Nanobody binder for a DUF3783 domain-containing protein

The target is a DUF3783 domain-containing protein from Thermotogota.

Target sequence: MGSENPLVLYYTESEEEKRIVEEFFINYETIDCTGLEEKKLDSIISGEIEKASHKKWSSNHYSFMIFHKMESKEILEILKHIRQVSKSEWIFATTTENNLNWVLKDLLKELIEEHRNMHNIR

Starting nanobody (VHH), numbered sequentially along the chain: EVQLVESGGGLVQPGGSLTLSCAASGFTISSYNMAWYRQAPGKKRELVAYISDSLFRFYMKSVKGRFTISRDNAKNSVYLQMNSLRAEDTAVYYCAAMDDDNDPKYWGQGTLVTVSS

Predicted structure:
Amino acid sequence: MGSENPLVLYYTESEEEKRIVEEFFINYETIDCTGLEEKKLDSIISGEIEKASHKKWSSNHYSFMIFHKMESKEILEILKHIRQVSKSEWIFATTTENNLNWVLKDLLKELIEEHRNMHNIR
Amino acid sequence: EVQLVESGGGLVQPGGSLTLSCAASGFTISSYNMAWYRQAPGKKRELVAYISDSLFRFYMKSVKGRFTISRDNAKNSVYLQMNSLRAEDTAVYYCAAMDDDNDPKYWGQGTLVTVSS
């Protein structure tokens, strides 16, 4: 199941940032994860992308990019160029054997906590 | 004077482990993205592992699951834990501090890792 090609999963509550990301990643396979917060990461990757009818969770305006099966050189190139088109503070992650089994919102909550701790945000 | 000094390299058997350390002086690593690169004889220098100032990490495919990059900003140091070492991991390993464009800005002098029976 799951994609064997590199994939960028993204999550943002900003419509402006969605347009930027869609243009930036026009030649990539991507998944817009808004509306998928209650789904497991591996289920999203395998194509279970039916959006929820209403939103029950907020990322508190944090935005995320999660790289799946992407080579390190390509990730580095993305990091170099995304800052030229987006001023938002994106939180980045990669998929791992462990986090593929997580429900998306739980992973995003963990990433927010790590981000806040590293920047001493209470 | 800005310096990055790697240590911990050496000779190890296949399947063994090493921990590389990179101590920074003359600047504070806390706001820098950091990376380990390696260069095998006759090969181009290649990115091995990257760690952002926000603990985002990623690795080259051949080392993912075996190597772990970490940072300790209080000690102004970066580490590379290398497990399940293979002959193809033999190289000089370099610590790098990345600029705002994620290109290497400061380099260490390197530490040699040799994986051989």

All structures and binding effects described here are computational predictions, not laboratory measurements.

The first mutant is F56V/D103E, which shrinks an aromatic residue in the binder's CDR2 and lengthens an acidic one in CDR3. The starting design, our initial baseline, has no reliable placement on the target, so neither old residue has contacts to report. In the F56V/D103E mutant, predicted recognition of the target is poorer. Its placement is also uncertain, leaving the loss unexplained, and both edits are dropped.

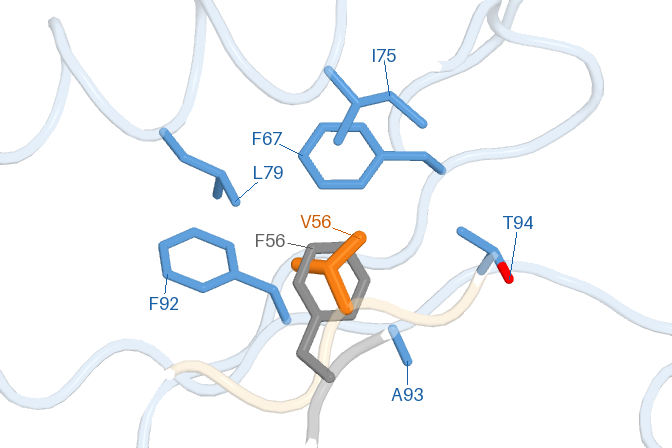
F56V near target F67, L79 and F92, with the old side chain in gray, the new one in orange and target residues in blue. Throughout, dashed lines are the polar contacts of just the one model drawn; the text goes by what most predictions agree on, which may be fewer bonds.

F56L swaps the same CDR2 ring, its partners still unknown, for a branched aliphatic side chain. With F56L in place, the binder is predicted to underperform the baseline. No dependable pose emerges to suggest why, and F56 stays.

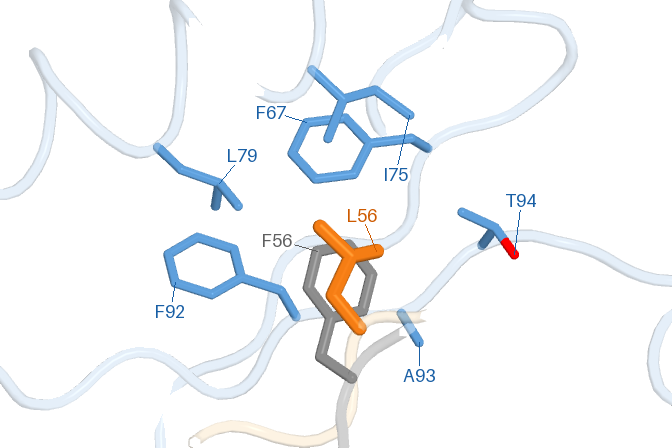
F56L with target F67, I75, L79, F92, A93 and T94.

F56E puts a negative charge in place of that ring. Against the baseline, F56E is predicted to leave binding about unchanged. The complex remains unsettled, so this says little about whether the position suits a charge. The edit is not kept.

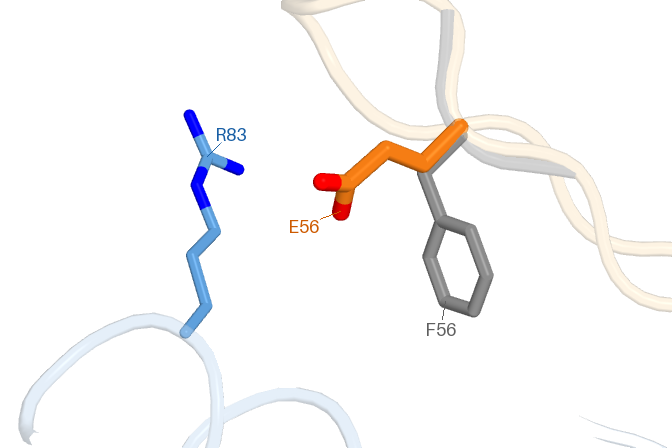
F56E beside target R83, with the old binder laid onto the new pose.

F56R/F58R replaces two CDR2 phenylalanines, neither with assignable contacts, by long cationic side chains. For this pair, the prediction is weakened binding relative to the baseline. There is again no trustworthy interface to interpret, and the starting design remains the baseline.

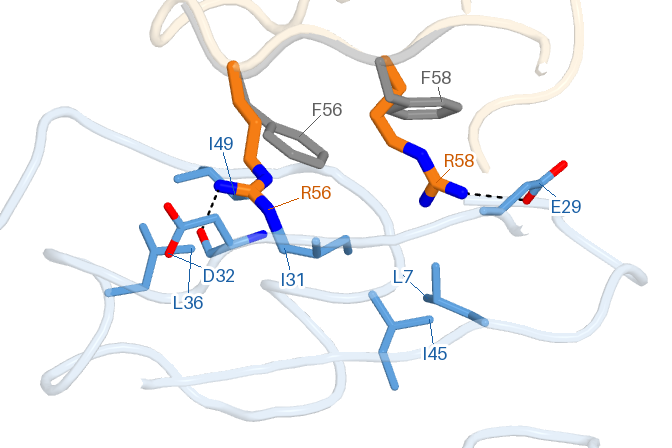
F56R/F58R near target L7, E29, I31 and D32, with the old binder laid onto the new pose.

S52N exchanges a small CDR2 hydroxyl, also without known partners, for an amide. The S52N mutant is predicted to bind the target better. The binder now takes a defined pose, yet N52 makes no consistent contact with the target. The benefit may be indirect, perhaps through the shape of the loop. S52N is carried forward into the baseline.

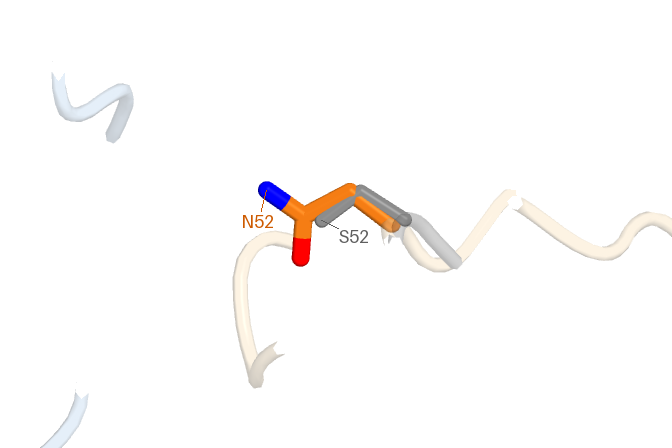
S52N, with no target residue close enough to be drawn.

F56P edits a ring that, in the new baseline, rests against target F67, L79, F92, A93 and T94. In the F56P mutant, modelled recognition of the target is far poorer. The defined pose disappears. Proline offers much less surface to this largely hydrophobic patch, and it also restricts the backbone and removes its NH, any of which could unsettle CDR2. The edit is dropped.

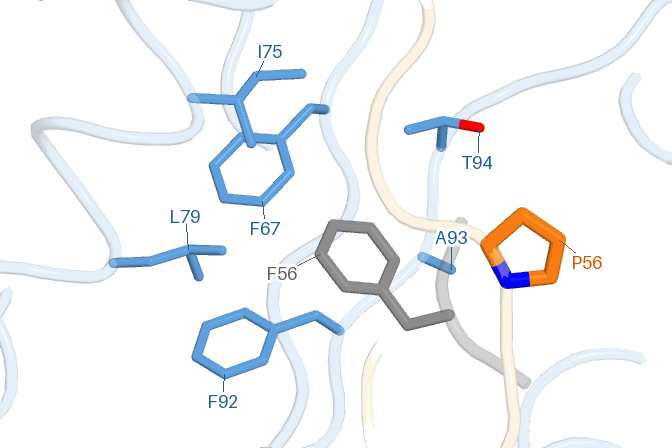
F56P laid onto the earlier design's pose, among target F67, L79, F92, A93 and T94.

D101I makes a hydrophobic residue of a CDR3 aspartate that only grazes target K80. With D101I in place, the binder is expected to fall far short of the baseline. It can no longer be placed reliably. So light a contact hardly explains the loss, although an acid may be useful near the basic target residues K80 and R83. D101 stays.

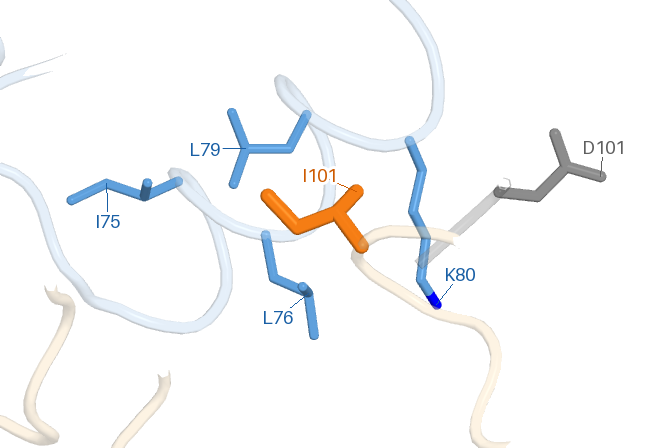
D101I laid onto the earlier design's pose, near target I75, L76, L79 and K80.

F58L trims a CDR2 ring that lies along a target helix, touching S72, I75, L76 and L79. Against the baseline, F58L is predicted to leave binding much the same. Leucine keeps the first three partners without reaching L79, and the backbone of binder Y59 gains a hydrogen bond to target S72. The full ring seems dispensable, but the baseline does not change.

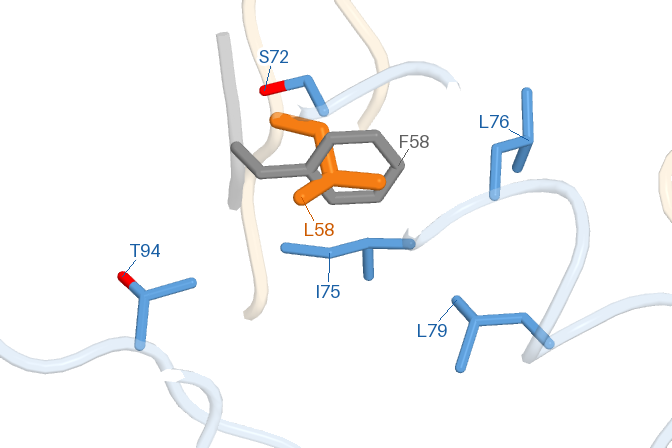
F58L with target S72, I75, L76, L79 and T94.

F58Q offers a polar amide to the same helical patch. Here the computed binding is essentially unchanged relative to the baseline. Q58 sits against target S72, I75 and L76 and hydrogen-bonds to S72, as does the backbone of binder Y59. Elsewhere, binder D53 now bonds to target H119 through its backbone, binder R71 meets target M118, and binder N102 leaves target L76. Position 58 appears to tolerate quite different chemistries. F58 stays in the baseline.

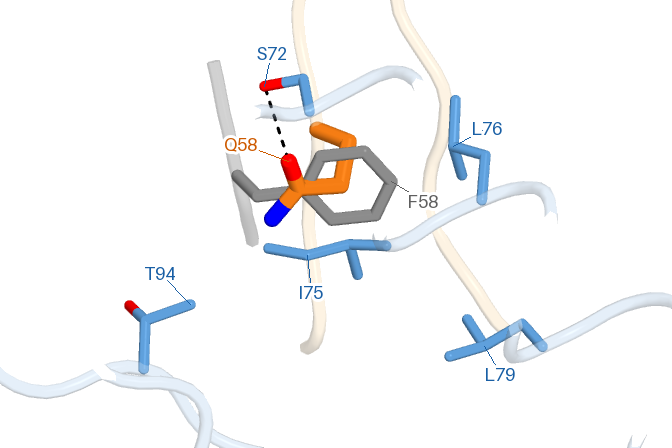
F58Q with target S72, I75, L76, L79 and T94.

S54D/F56L changes two CDR2 residues: S54, which leans on target M118, and F56, which covers target F67, L79 and F92 to T94. The S54D/F56L mutant is predicted to bind the target far better. D54 hydrogen-bonds to target H115 and H119, while L56 keeps the ring's partners except T94. Binder L55 settles against target L111 and H115, and the binder's Y59 backbone bonds to target S72. Binder D53 loses its bond to target H119, and binder F58 its contact with target L79.

A carboxylate is a good acceptor for histidine NH groups, which makes D54 a plausible source of the gain. However, S54D is not tested alone, and the loss with F56L alone comes from a different baseline, so the credit belongs to the pair. Both edits are carried forward.

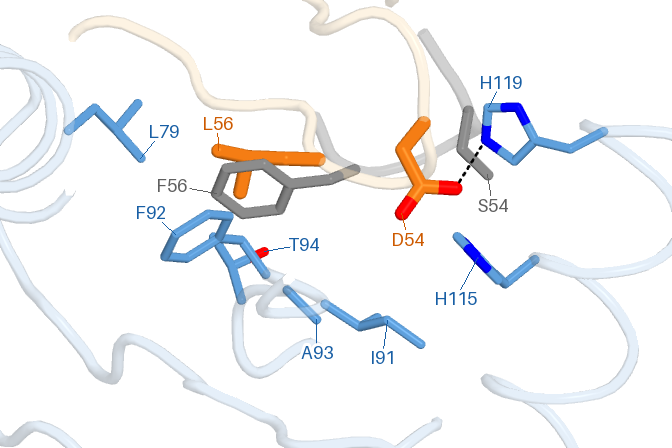
S54D/F56L with target L79, F92, A93, H115 and H119.

D54L/L55Y replaces the aspartate bonded to target H115 and H119, along with the leucine that touches target L111, E114 and H115. In the D54L/L55Y mutant, predicted recognition of the target is far poorer. No reliable pose remains. Leucine's side chain cannot hydrogen-bond to the histidines, and tyrosine may bring a hydroxyl into an unsuitable spot, but these possibilities cannot be separated. Neither edit is kept.

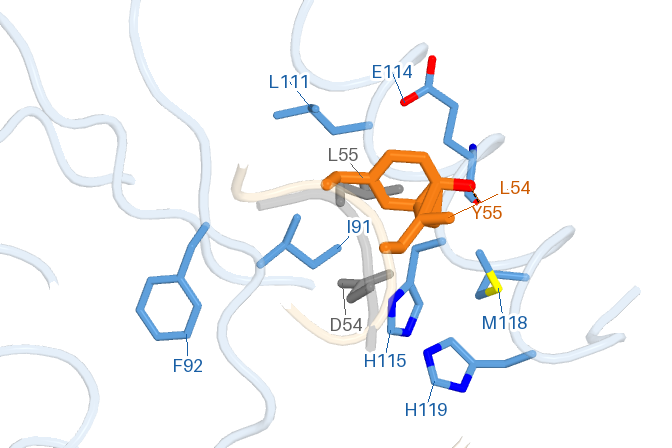
D54L/L55Y with target L111, E114, H115, M118 and H119.

D53F puts a large ring in place of a CDR2 aspartate that just brushes target M118 and H119. With D53F in place, the binder is predicted to underperform the baseline by a wide margin. F53 only skims target R83, M118 and H119. Binder R71 and N73 pick up target M118, but binder Y50 loses target L79, L56 loses target F67, and the Y59 backbone loses its bond to target S72. The ring seems to disturb the surrounding fit without finding a pocket of its own, and D53 stays.

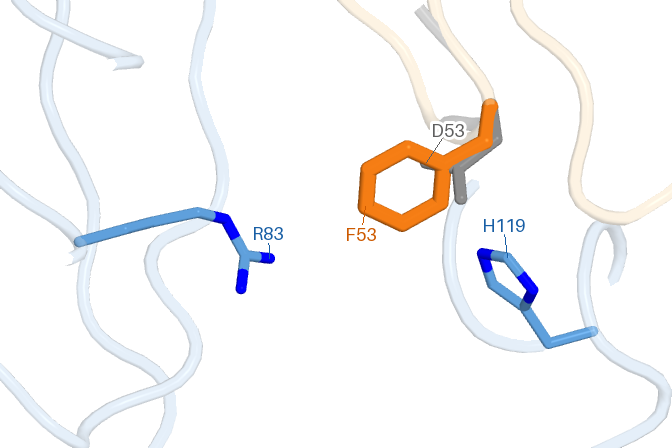
D53F beside target R83 and H119.

Y59F removes the hydroxyl from a CDR2 tyrosine that engages target S72 through a backbone hydrogen bond. Against the baseline, Y59F is predicted to make a better binder. The bond to S72 persists, and the backbone of binder D100 in CDR3 gains one to target R83. The ring itself has no new partner, so the local contacts do not explain the improvement. Y59F joins the baseline.

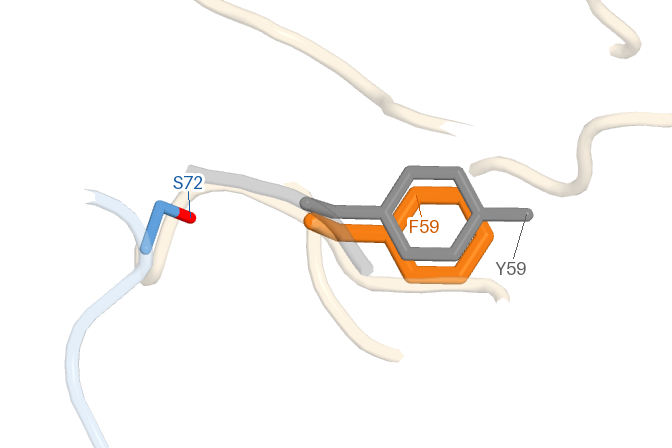
Y59F beside target S72.

Y50L/L55F/F58A redistributes bulk across CDR2. In the baseline, Y50 touches target L76 and L79, L55 touches target L111, E114 and H115, and F58 touches target S72, I75 and L76. For this mutant, the prediction is improved binding relative to the baseline.

F55 keeps the leucine's partners and adds target I91, A93 and M118, while its backbone hydrogen-bonds to the target strand at F92 and T94. L50 retains only target L76, and A58 only target S72, but binder framework residue L47 now reaches both. The binder's D53 backbone bonds to target H119, whereas binder L56 and D101 slip from target A93 and K80, respectively. The larger ring probably fills the space between strand and helix, and the smaller residues may let the framework approach. No edit is isolated, and all three are carried forward.

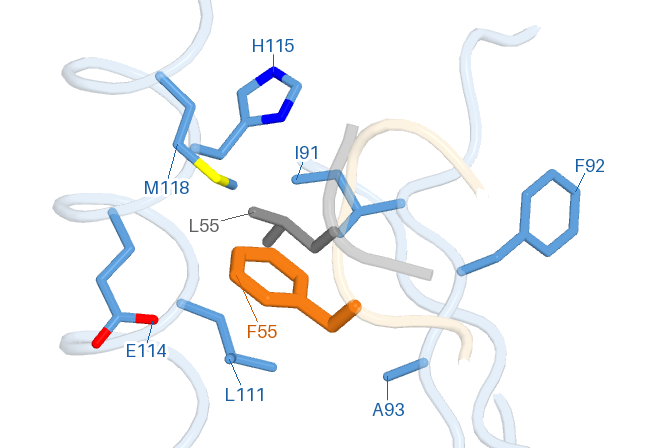
L55F among target I91, F92, A93, L111, E114, H115 and M118.

N52E lengthens and charges a CDR2 residue that now makes glancing contact with target F92. The N52E mutant is predicted to bind the target far worse. E52 has only marginal contact with target F92 and M118. Binder D53 loses its hold on target H119, and binder D54 leaves target I91 and sits near the like charge of target E114. New contacts from binder L56 to target A93 and binder N102 to target L79 do not compensate. A third consecutive acid may distort the loop through repulsion, and N52 stays.

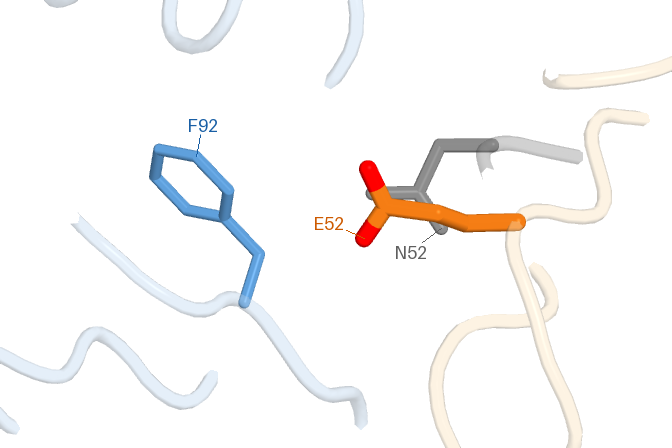
N52E beside target F92.

L56F/R57S/A58L alters three neighbours in CDR2. L56 nestles against target F67, I75, L79 and F92, the R57 backbone bonds to target T94, and A58 touches target S72. In this mutant, computed recognition of the target is far poorer. F56 adds target A93 and T94, and L58 adds target I75 and L76, but S57 has no lasting contact and the pose shifts. Binder D53 trades its backbone bond to target H119 for a salt bridge with target R83, and binder L47 loses target S72 and L76. The added bulk may push the framework away, though the loss of arginine could matter too. The edits are dropped.

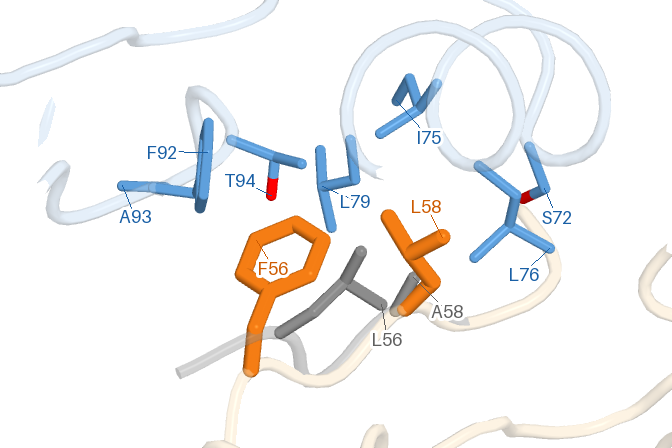
L56F/A58L near target S72, I75, L76, L79 and F92, with the old binder laid onto the new pose.

The best design overall is Y50L/S52N/S54D/L55F/F56L/F58A/Y59F. It is predicted to bind far better than the starting nanobody, with a confidently modelled interface.

Final sequence: EVQLVESGGGLVQPGGSLTLSCAASGFTISSYNMAWYRQAPGKKRELVALINDDFLRAFMKSVKGRFTISRDNAKNSVYLQMNSLRAEDTAVYYCAAMDDDNDPKYWGQGTLVTVSS

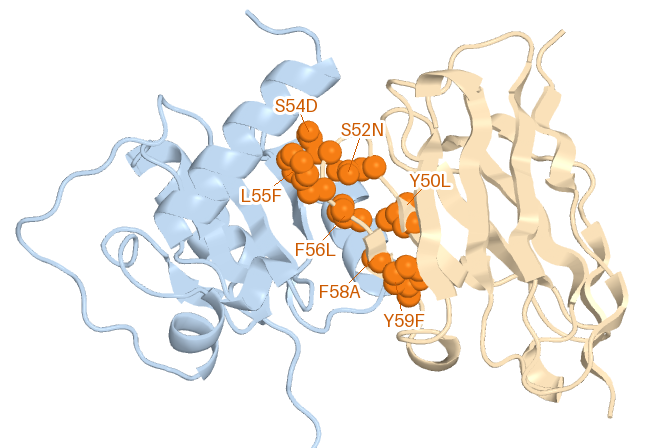
The whole final complex, with the target in pale blue, the binder in pale orange and side chains that differ from the start as orange spheres.

Against this target, the predictions favor an interface led by CDR2, with a hydrophobic centre and polar edges. Binder F55 lies between the target's I91 to T94 strand and its L111 to H119 helix, L56 covers target F67, I75, L79 and F92, and D54 hydrogen-bonds to target H115 and H119. Each arrives with other edits, so the evidence supports them as a set. Backbone hydrogen bonds from binder positions 53, 55, 57 and 59 to 61 suggest that loop shape matters too, and N52 and F59 are each favored despite little side-chain contact.

Along the target's S72 to R83 helix, the preferred design covers L76 with binder L47, L50 and M98, and forms salt bridges from binder D101 to target R83 and from binder D103 to target K80. Binder position 58 is permissive in an earlier baseline, with alanine favored in combination with L50 and F55. The predictions argue against proline at 56, glutamate at 52, phenylalanine at 53 and isoleucine at 101, and against the combinations D54L/L55Y and L56F/R57S/A58L. Every mutant that swaps one of the binder's aspartates at 53, 54 or 101 for a hydrophobic residue is predicted to bind far worse, so those acids are best retained.